Mutating a minibinder against a bacterial S23 ribosomal protein

The target is a bacterial S23 ribosomal protein.

Target sequence: MANGWKDLVSGSDSGSGRNTNTNTITSTSTSNTTNTKIKKTEDLEVFKMAHRLTLELYKLTGKFPKSEKFALVSQIRRASSSICSNLMEGSHRHSSKEFRQFVGIANGSVGELKYHLLLAKDLGYLDESKYVELIEKVNQISKMLRSLSSSLLQRSRKGK

Starting binder: GDDDEEEEIEELREAAKFLKKELKEAKAEFREAVRSFNRKMRKGDGSEAELEQALQHLVNMKQAIQFDAFVLRVTELFLAAQ

This is the structural model for those sequences.
Amino acid sequence: MANGWKDLVSGSDSGSGRNTNTNTITSTSTSNTTNTKIKKTEDLEVFKMAHRLTLELYKLTGKFPKSEKFALVSQIRRASSSICSNLMEGSHRHSSKEFRQFVGIANGSVGELKYHLLLAKDLGYLDESKYVELIEKVNQISKMLRSLSSSLLQRSRKGK
Amino acid sequence: GDDDEEEEIEELREAAKFLKKELKEAKAEFREAVRSFNRKMRKGDGSEAELEQALQHLVNMKQAIQFDAFVLRVTELFLAAQ
Repeated sequence: MANGWKDLVSGSDSGSGRNTNTNTITSTSTSNTTNTKIKKTEDLEVFKMAHRLTLELYKLTGKFPKSEKFALVSQIRRASSSICSNLMEGSHRHSSKEFRQFVGIANGSVGELKYHLLLAKDLGYLDESKYVELIEKVNQISKMLRSLSSSLLQRSRKGK
Repeated sequence: GDDDEEEEIEELREAAKFLKKELKEAKAEFREAVRSFNRKMRKGDGSEAELEQALQHLVNMKQAIQFDAFVLRVTELFLAAQ
């Protein structure tokens, strides 16, 4: 842990603050259009819903007090985007068993997000009606993640 | 229908514009925070606890930039699919 700070700060030591090392999120895109095939993570309905929720939360948290920018705002944005990033990571693994583990991590991020949204409401950053609307979307995503997890378990039992 | 899809695309374009602005500002803030931390390290200013807290803040800022960049990239993937 302590050694990581040197990499963090030395990557910006040119006085410009620019980091020349890049880690890229690789997305592979192979288009083979049939109505019944999902070829890419972005074609998963749960991924689409989680991404739309993430964008909505980015907009909403942009209105939160600046004192929260690196506290509650960052936590909400991390938890919501982590749903999508874990689904994308898992979908690029070679087995249904591995993918299912990442679906589990994504569902853990749902739990974190629920708490952060409750806190945002209790602190007065979200009104009650917006909070209820967001929680309904989060709960739907959780339901879809559980359904995906069950489907992946069944596939792994068949040797996939 | 057609009107719903057009609104979806425009919402994605607005989101991408917002994310680009947020990402640019976050990177600028991170660079300034790194410069400030480096000045403190050179002067020997601050207790170990204060320096550790400042380092954790830098880690948090870099992670936020990475999440912002990921969300922007996914938004651009959906726009390119239109």

All structures and binding outcomes here are computational estimates, and none has been measured.

1. Does Phe30→His, in the binder's first helix, improve binding? No, predicted binding stays about the same. Phe30 only grazes target Leu8, and histidine finds no lasting partner. The binder shifts and its Lys62 leaves Leu8, apparently at little cost. The starting design remains the baseline.

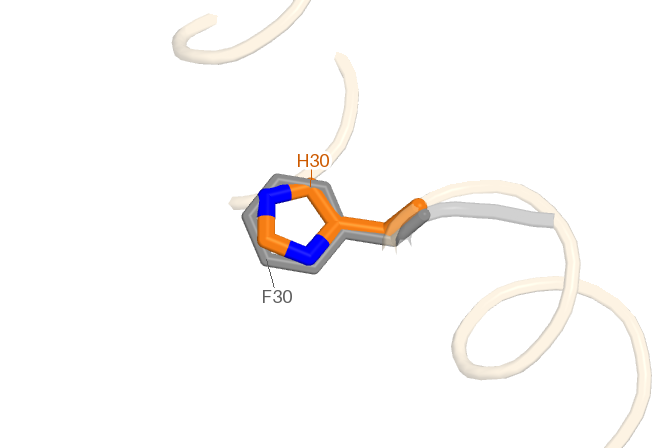
Phe30→His, with the old binder overlaid on the new pose and no target residue near enough to draw; close-ups show old side chains in gray, new ones in orange and target residues in blue. The close-ups each come from a single predicted structure, whose polar contacts are dashed; a bond that most other predictions lack is treated as absent in the text.

2. What does Arg35→Met, also in the first helix, do to binding? Essentially nothing, the prediction says. The pose moves, but neither side chain keeps hold of the target, which probably explains why the charge is dispensable. The baseline stands.

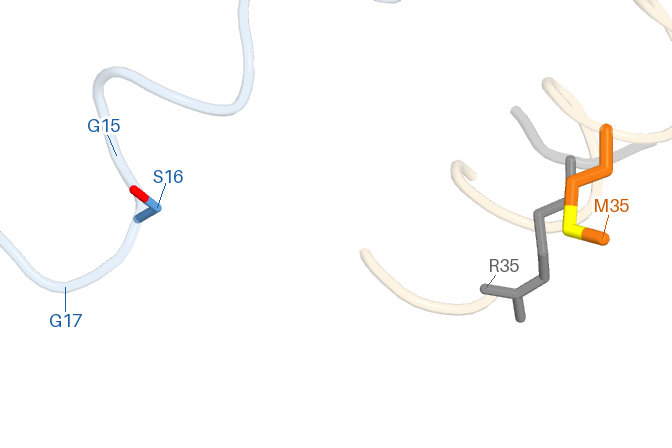
Arg35→Met, with target Gly15, Ser16 and Gly17.

3. Is binding tighter, looser or the same with Gln66→Gly and Arg73→Ala in the second helix? About the same, as modelled. The binder repositions, but neither site has a stable target contact before or after, so shortening these side chains seems to remove little. Neither mutation is kept.

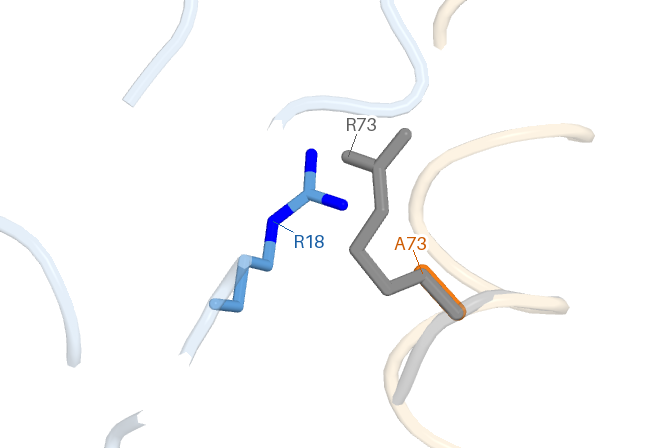
Arg73→Ala, with target Arg18 and the old binder overlaid on the new pose.

4. Would a mutant with Leu19→Tyr in the first helix and Leu77→Phe in the second bind better or worse than the baseline? Far worse, by prediction. Binder Leu19 originally rests against target Tyr58, while Leu77 has no regular partner. The mutant yields no reliable pose, so its contacts cannot be read, and this pair alone cannot show which mutation is responsible. Both are dropped.

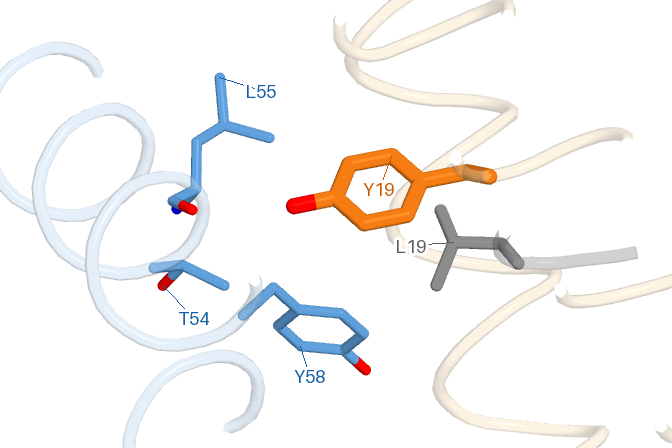
Leu19→Tyr, with target Thr54, Leu55 and Tyr58.

5. Does Ala26→Thr, in the first helix, make the binder hold on better? Yes, predicted binding goes up. Alanine makes no consistent contact, whereas threonine reaches Phe70 in a target loop, and binder Ala64 now meets that ring too. The slightly larger, branched side chain plausibly fills a gap beside the aromatic surface. This mutant becomes the baseline.

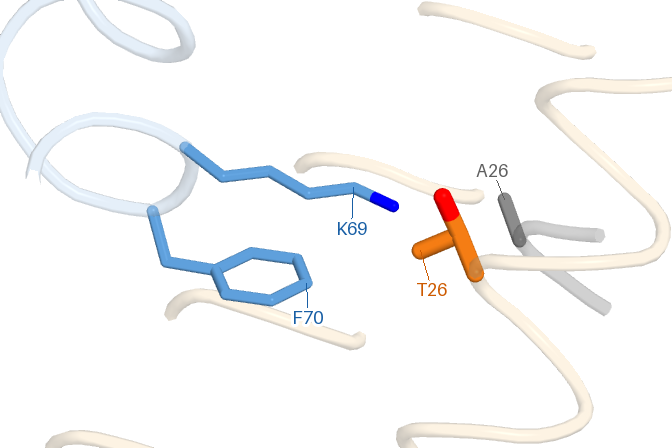
Ala26→Thr, with target Lys69 and Phe70.

6. What consequence does Leu12→Tyr, early in the first helix, have for binding? No appreciable one is predicted. Leucine just brushes target Leu55, and tyrosine packs against it as the pose adjusts. The fuller contact brings no evident gain, so Leu12 stays.

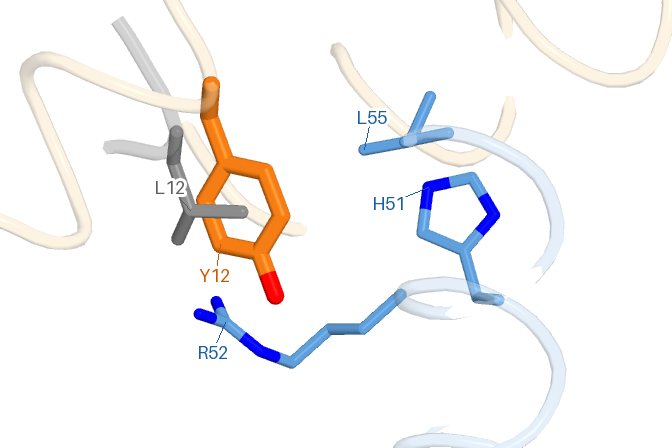
Leu12→Tyr, with target His51, Arg52 and Leu55.

7. Do Phe18→Ile and Phe70→Ile, one in each binder helix, leave binding tighter, looser or the same? Much looser, in the model. Binder Phe18 lies against target Tyr58, and binder Phe70 covers target Cys84, Ser85 and Met88. Neither isoleucine maintains a contact, perhaps because it lacks the ring's reach and flat face. The pose also shifts, and the backbone of binder Asp68 loses its hydrogen bond to Tyr58. The blame cannot be divided between the mutations, and both are discarded.

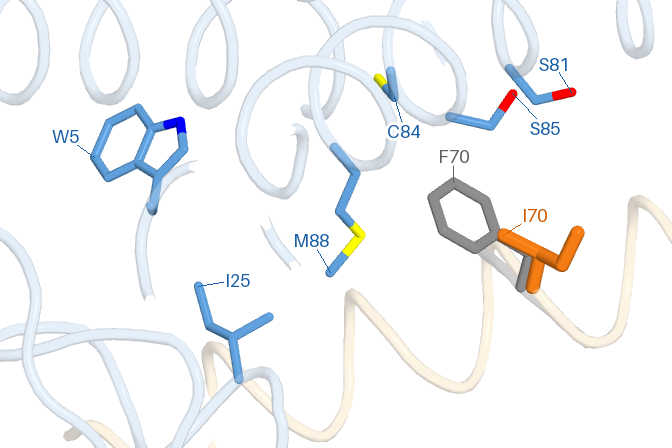
Binder Phe70→Ile, with target residues including Cys84, Ser85 and Met88.

8. Would Leu51→Lys, in the second helix, bind better or worse than the baseline? Neither; the computed result is about level. Although the binder moves, neither residue engages the target steadily, so the new charge likely has little to attract or repel. The baseline is unchanged.

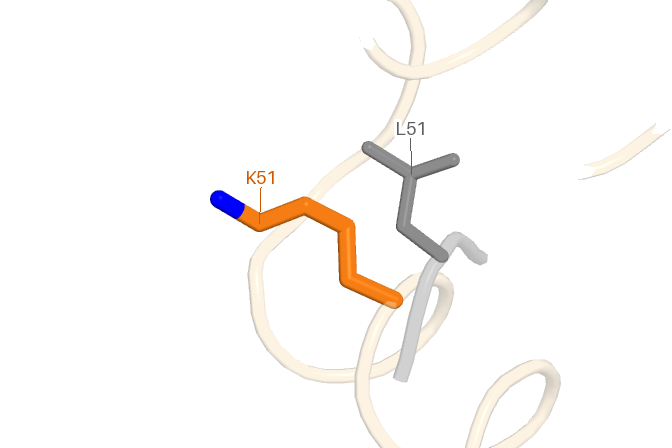
Leu51→Lys, with no target residue close enough to show.

9. Do Ala15→Val and Glu22→Arg, both in the first helix, strengthen binding? No, it is predicted to be far weaker. Valine packs against target Leu55 just as alanine does. Binder Glu22, however, forms a salt bridge with target Arg77, and arginine replaces it with a positive charge near target Lys69 and Arg77. Target Tyr58 also loses its packing with binder Phe18 and its hydrogen bond to the Asp68 backbone. Repulsion is the likely culprit, though the mutations are not tested separately. Neither is retained.

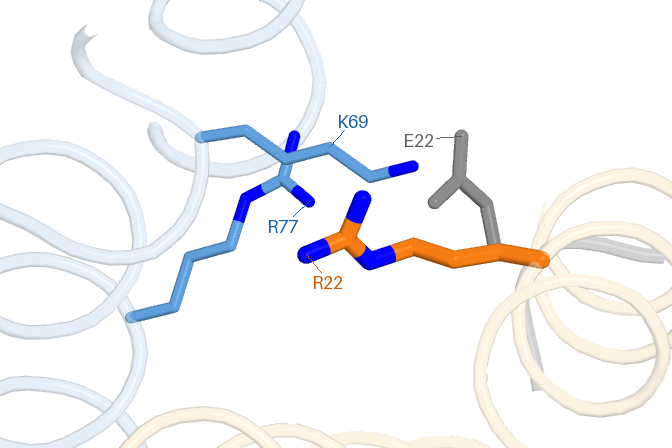
Glu22→Arg, with target Lys69 and Arg77 and the old binder overlaid on the new pose.

10. How does Leu19→Tyr by itself affect binding? Modelled binding becomes much weaker. Tyrosine keeps leucine's contact with target Tyr58, adds packing on target Leu55, and hydrogen-bonds to the target backbone at Leu55 and Lys59. Yet binder Phe18 and the Asp68 backbone both lose their hold on Tyr58. The larger ring may crowd a snug site, which could also account for mutant 4. New contacts at one residue need not help the whole interface, and Leu19 stays.

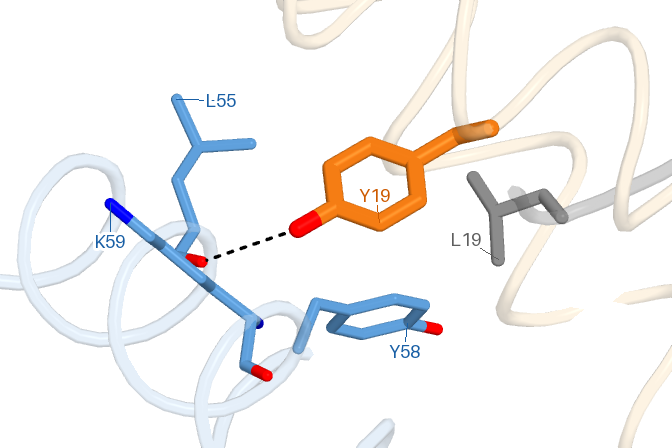
Leu19→Tyr, with target Leu55, Tyr58 and Lys59.

11. Tighter, looser or the same with Phe67→Ile in the second helix? The same, roughly, by prediction. Isoleucine packs against target Arg78 as phenylalanine does, suggesting that no ring is needed here. The hydrogen bond from the binder's Asp68 backbone to target Tyr58 disappears, so its loss need not be costly. The baseline holds.

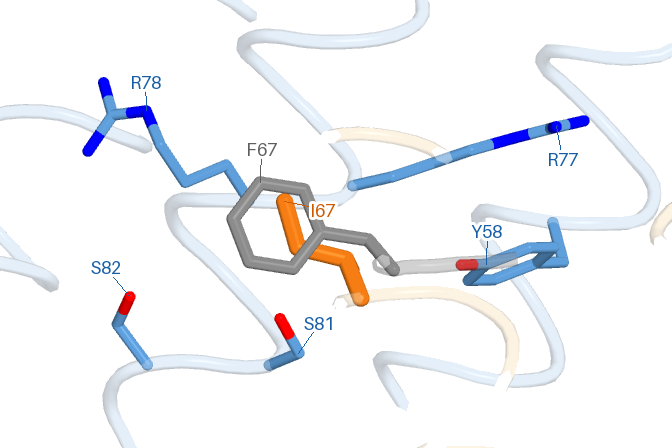
Phe67→Ile, with target residues including Arg77, Arg78 and Ser81.

12. Would the first-helix mutant Lys27→Arg bind better or worse than the baseline? Neither; it is expected to bind much the same. One long, positive side chain replaces another, and neither settles against the target. Lys27 is kept.

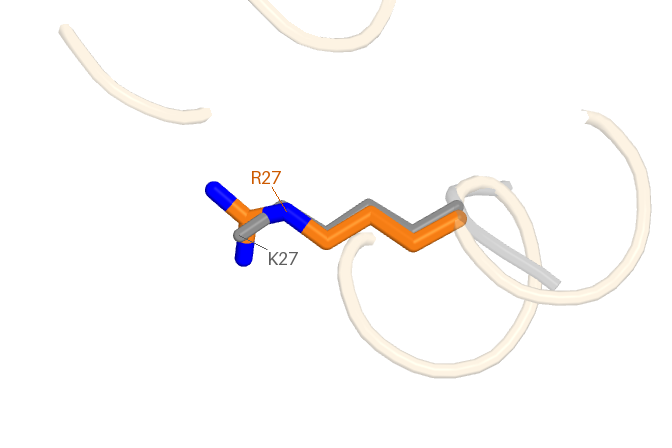
Lys27→Arg, with the old binder overlaid on the new pose and no target residue within drawing range.

13. Does Leu12→Phe help the binder grip the target? No, computed binding stays about where it is. Where leucine skims target Leu55, phenylalanine packs against both Leu55 and Arg52, and binder Glu8 gains a salt bridge to target Lys48. As with tyrosine, the position accepts a ring without benefit, and the contacts do not reveal why. The mutation is not adopted.

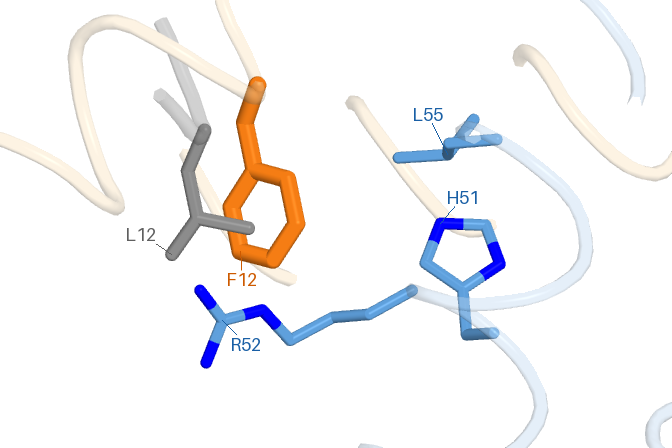
Leu12→Phe, with target His51, Arg52 and Leu55.

14. What follows for binding from Arg73→Tyr? Little change is predicted. In the current baseline, binder Arg73 leans on target Ile25, whereas tyrosine meets target Thr30. The pose shifts, and the binder's Asp68 backbone again lets go of target Tyr58. One contact seems simply to stand in for another, and Arg73 remains.

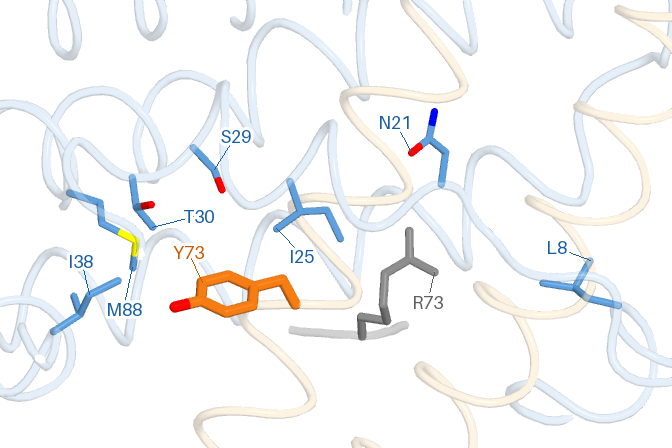
Arg73→Tyr, with target residues including Ile25, Ser29 and Thr30.

15. With Phe18→Leu and Arg73→Lys together, is binding tighter, looser or the same? About the same, as computed. Leucine retains only a glancing contact with target Tyr58, lysine gives up arginine's contact with target Ile25, and the binder's Asp68 backbone bond to Tyr58 is lost. This tolerance hints that losing binder Phe70 is the larger problem in mutant 7, although leucine and isoleucine need not behave alike at position 18. The baseline stays.

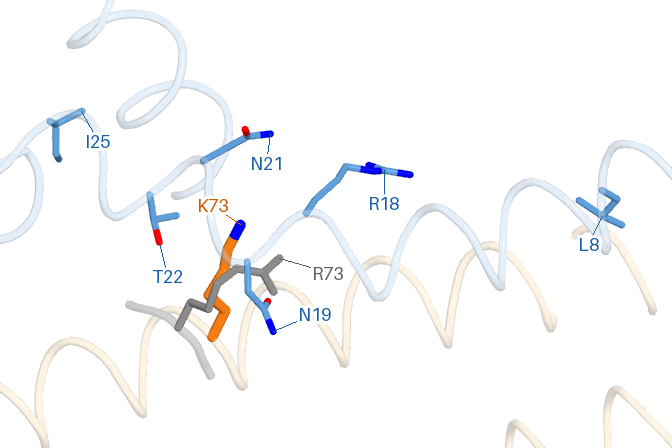
Arg73→Lys, with target residues including Asn21, Thr22 and Ile25.

16. Would the second-helix pair Phe67→Thr and Asp68→Thr bind better or worse than the baseline? Better, according to the prediction. Binder position 67 trades packing on target Arg78 for packing on Arg77. Thr68 preserves aspartate's packing and both hydrogen bonds with target Tyr58, while binder Glu8 loses its salt bridge to target Arg52. A neutral hydroxyl may be easier to bury against Tyr58 than a charged carboxylate, but neither mutation can be credited alone. Both enter the baseline.

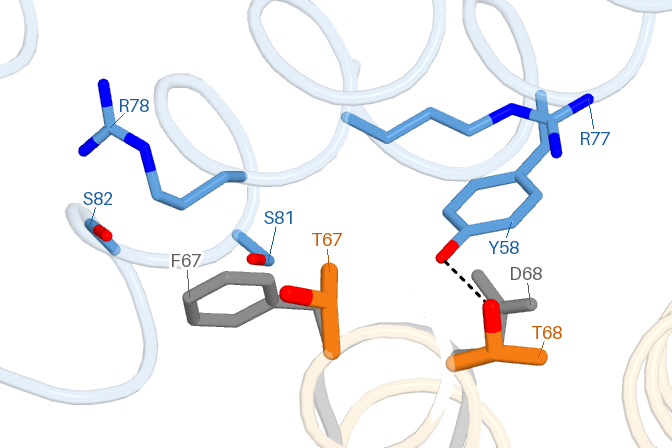
Phe67→Thr and Asp68→Thr, with target residues including Tyr58, Arg77 and Arg78.

17. Do Glu52→Asn and Leu55→Ala, in the binder's second helix, improve binding? No, it is modelled as about the same. Asparagine loses glutamate's faint contact with target Met1, and alanine loses leucine's packing on target Trp5. The pose shifts, and binder Glu8 regains its salt bridge with target Arg52. The lost contacts may be minor, or the bridge may offset them. Neither mutation is carried forward.

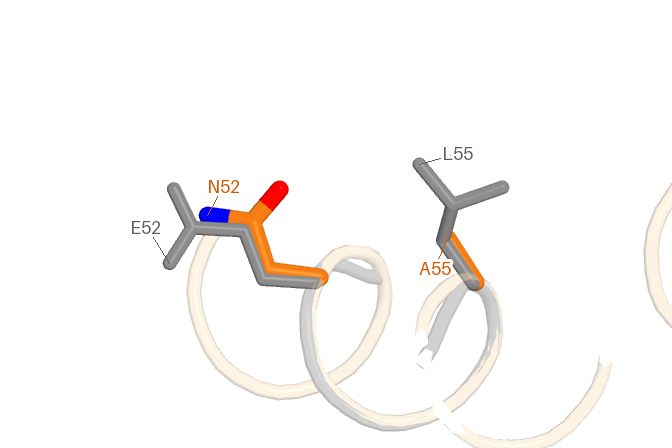
Binder Leu55→Ala and Glu52→Asn, with the old binder overlaid on the new pose and no target residue near enough to draw.

The best design is mutant 16, carrying Ala26→Thr, Phe67→Thr and Asp68→Thr. It is predicted to bind better than the starting binder, with a confidently modelled interface.

Final binder: GDDDEEEEIEELREAAKFLKKELKETKAEFREAVRSFNRKMRKGDGSEAELEQALQHLVNMKQAIQTTAFVLRVTELFLAAQ

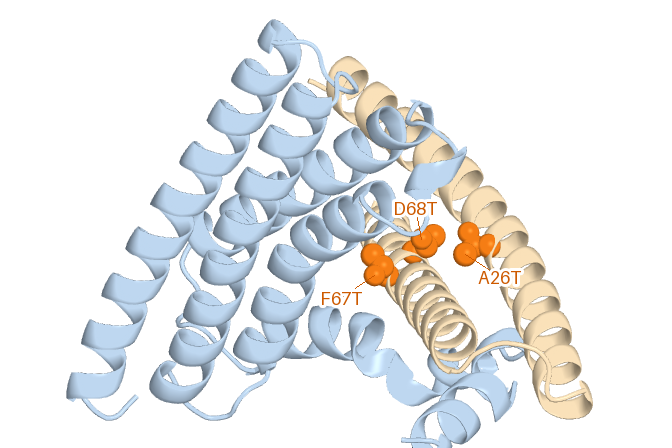
The final complex, with the target in pale blue, the binder in pale orange and the side chains that differ from the start as orange spheres.

For this target, the predictions favor a close fit around its Tyr58 and Phe70. Tyr58 is met by binder Phe18, Leu19, Thr68 and Val71: leucine suits position 19, and a small hydrogen-bonding residue at 68 does well alongside Thr67. Target Phe70 is surrounded by binder Thr26, Glu29, His57, Met61 and Ala64, with threonine preferred to alanine at 26. Acidic side chains at binder positions 22 and 29 complement target Arg77 and Lys69, and the binder's own Phe70, over target Cys84 and Ser85, is probably best left aromatic.

Other modelled contacts go untested by mutation. Binder Val74 and Phe78 offer nonpolar surface to target Phe47 and His51, binder Thr75 hydrogen-bonds to His51, and binder Phe37, Met41, Leu58 and Val59 cover target Trp5 and Leu8.

The predictions argue against tyrosine at binder position 19 and, less directly, against a positive charge at 22 or replacing both Phe18 and Phe70 with isoleucine. They show little to gain from rings at 12 or 73, or from the swaps tried at positions with little target contact, such as 27, 30, 35 and 51.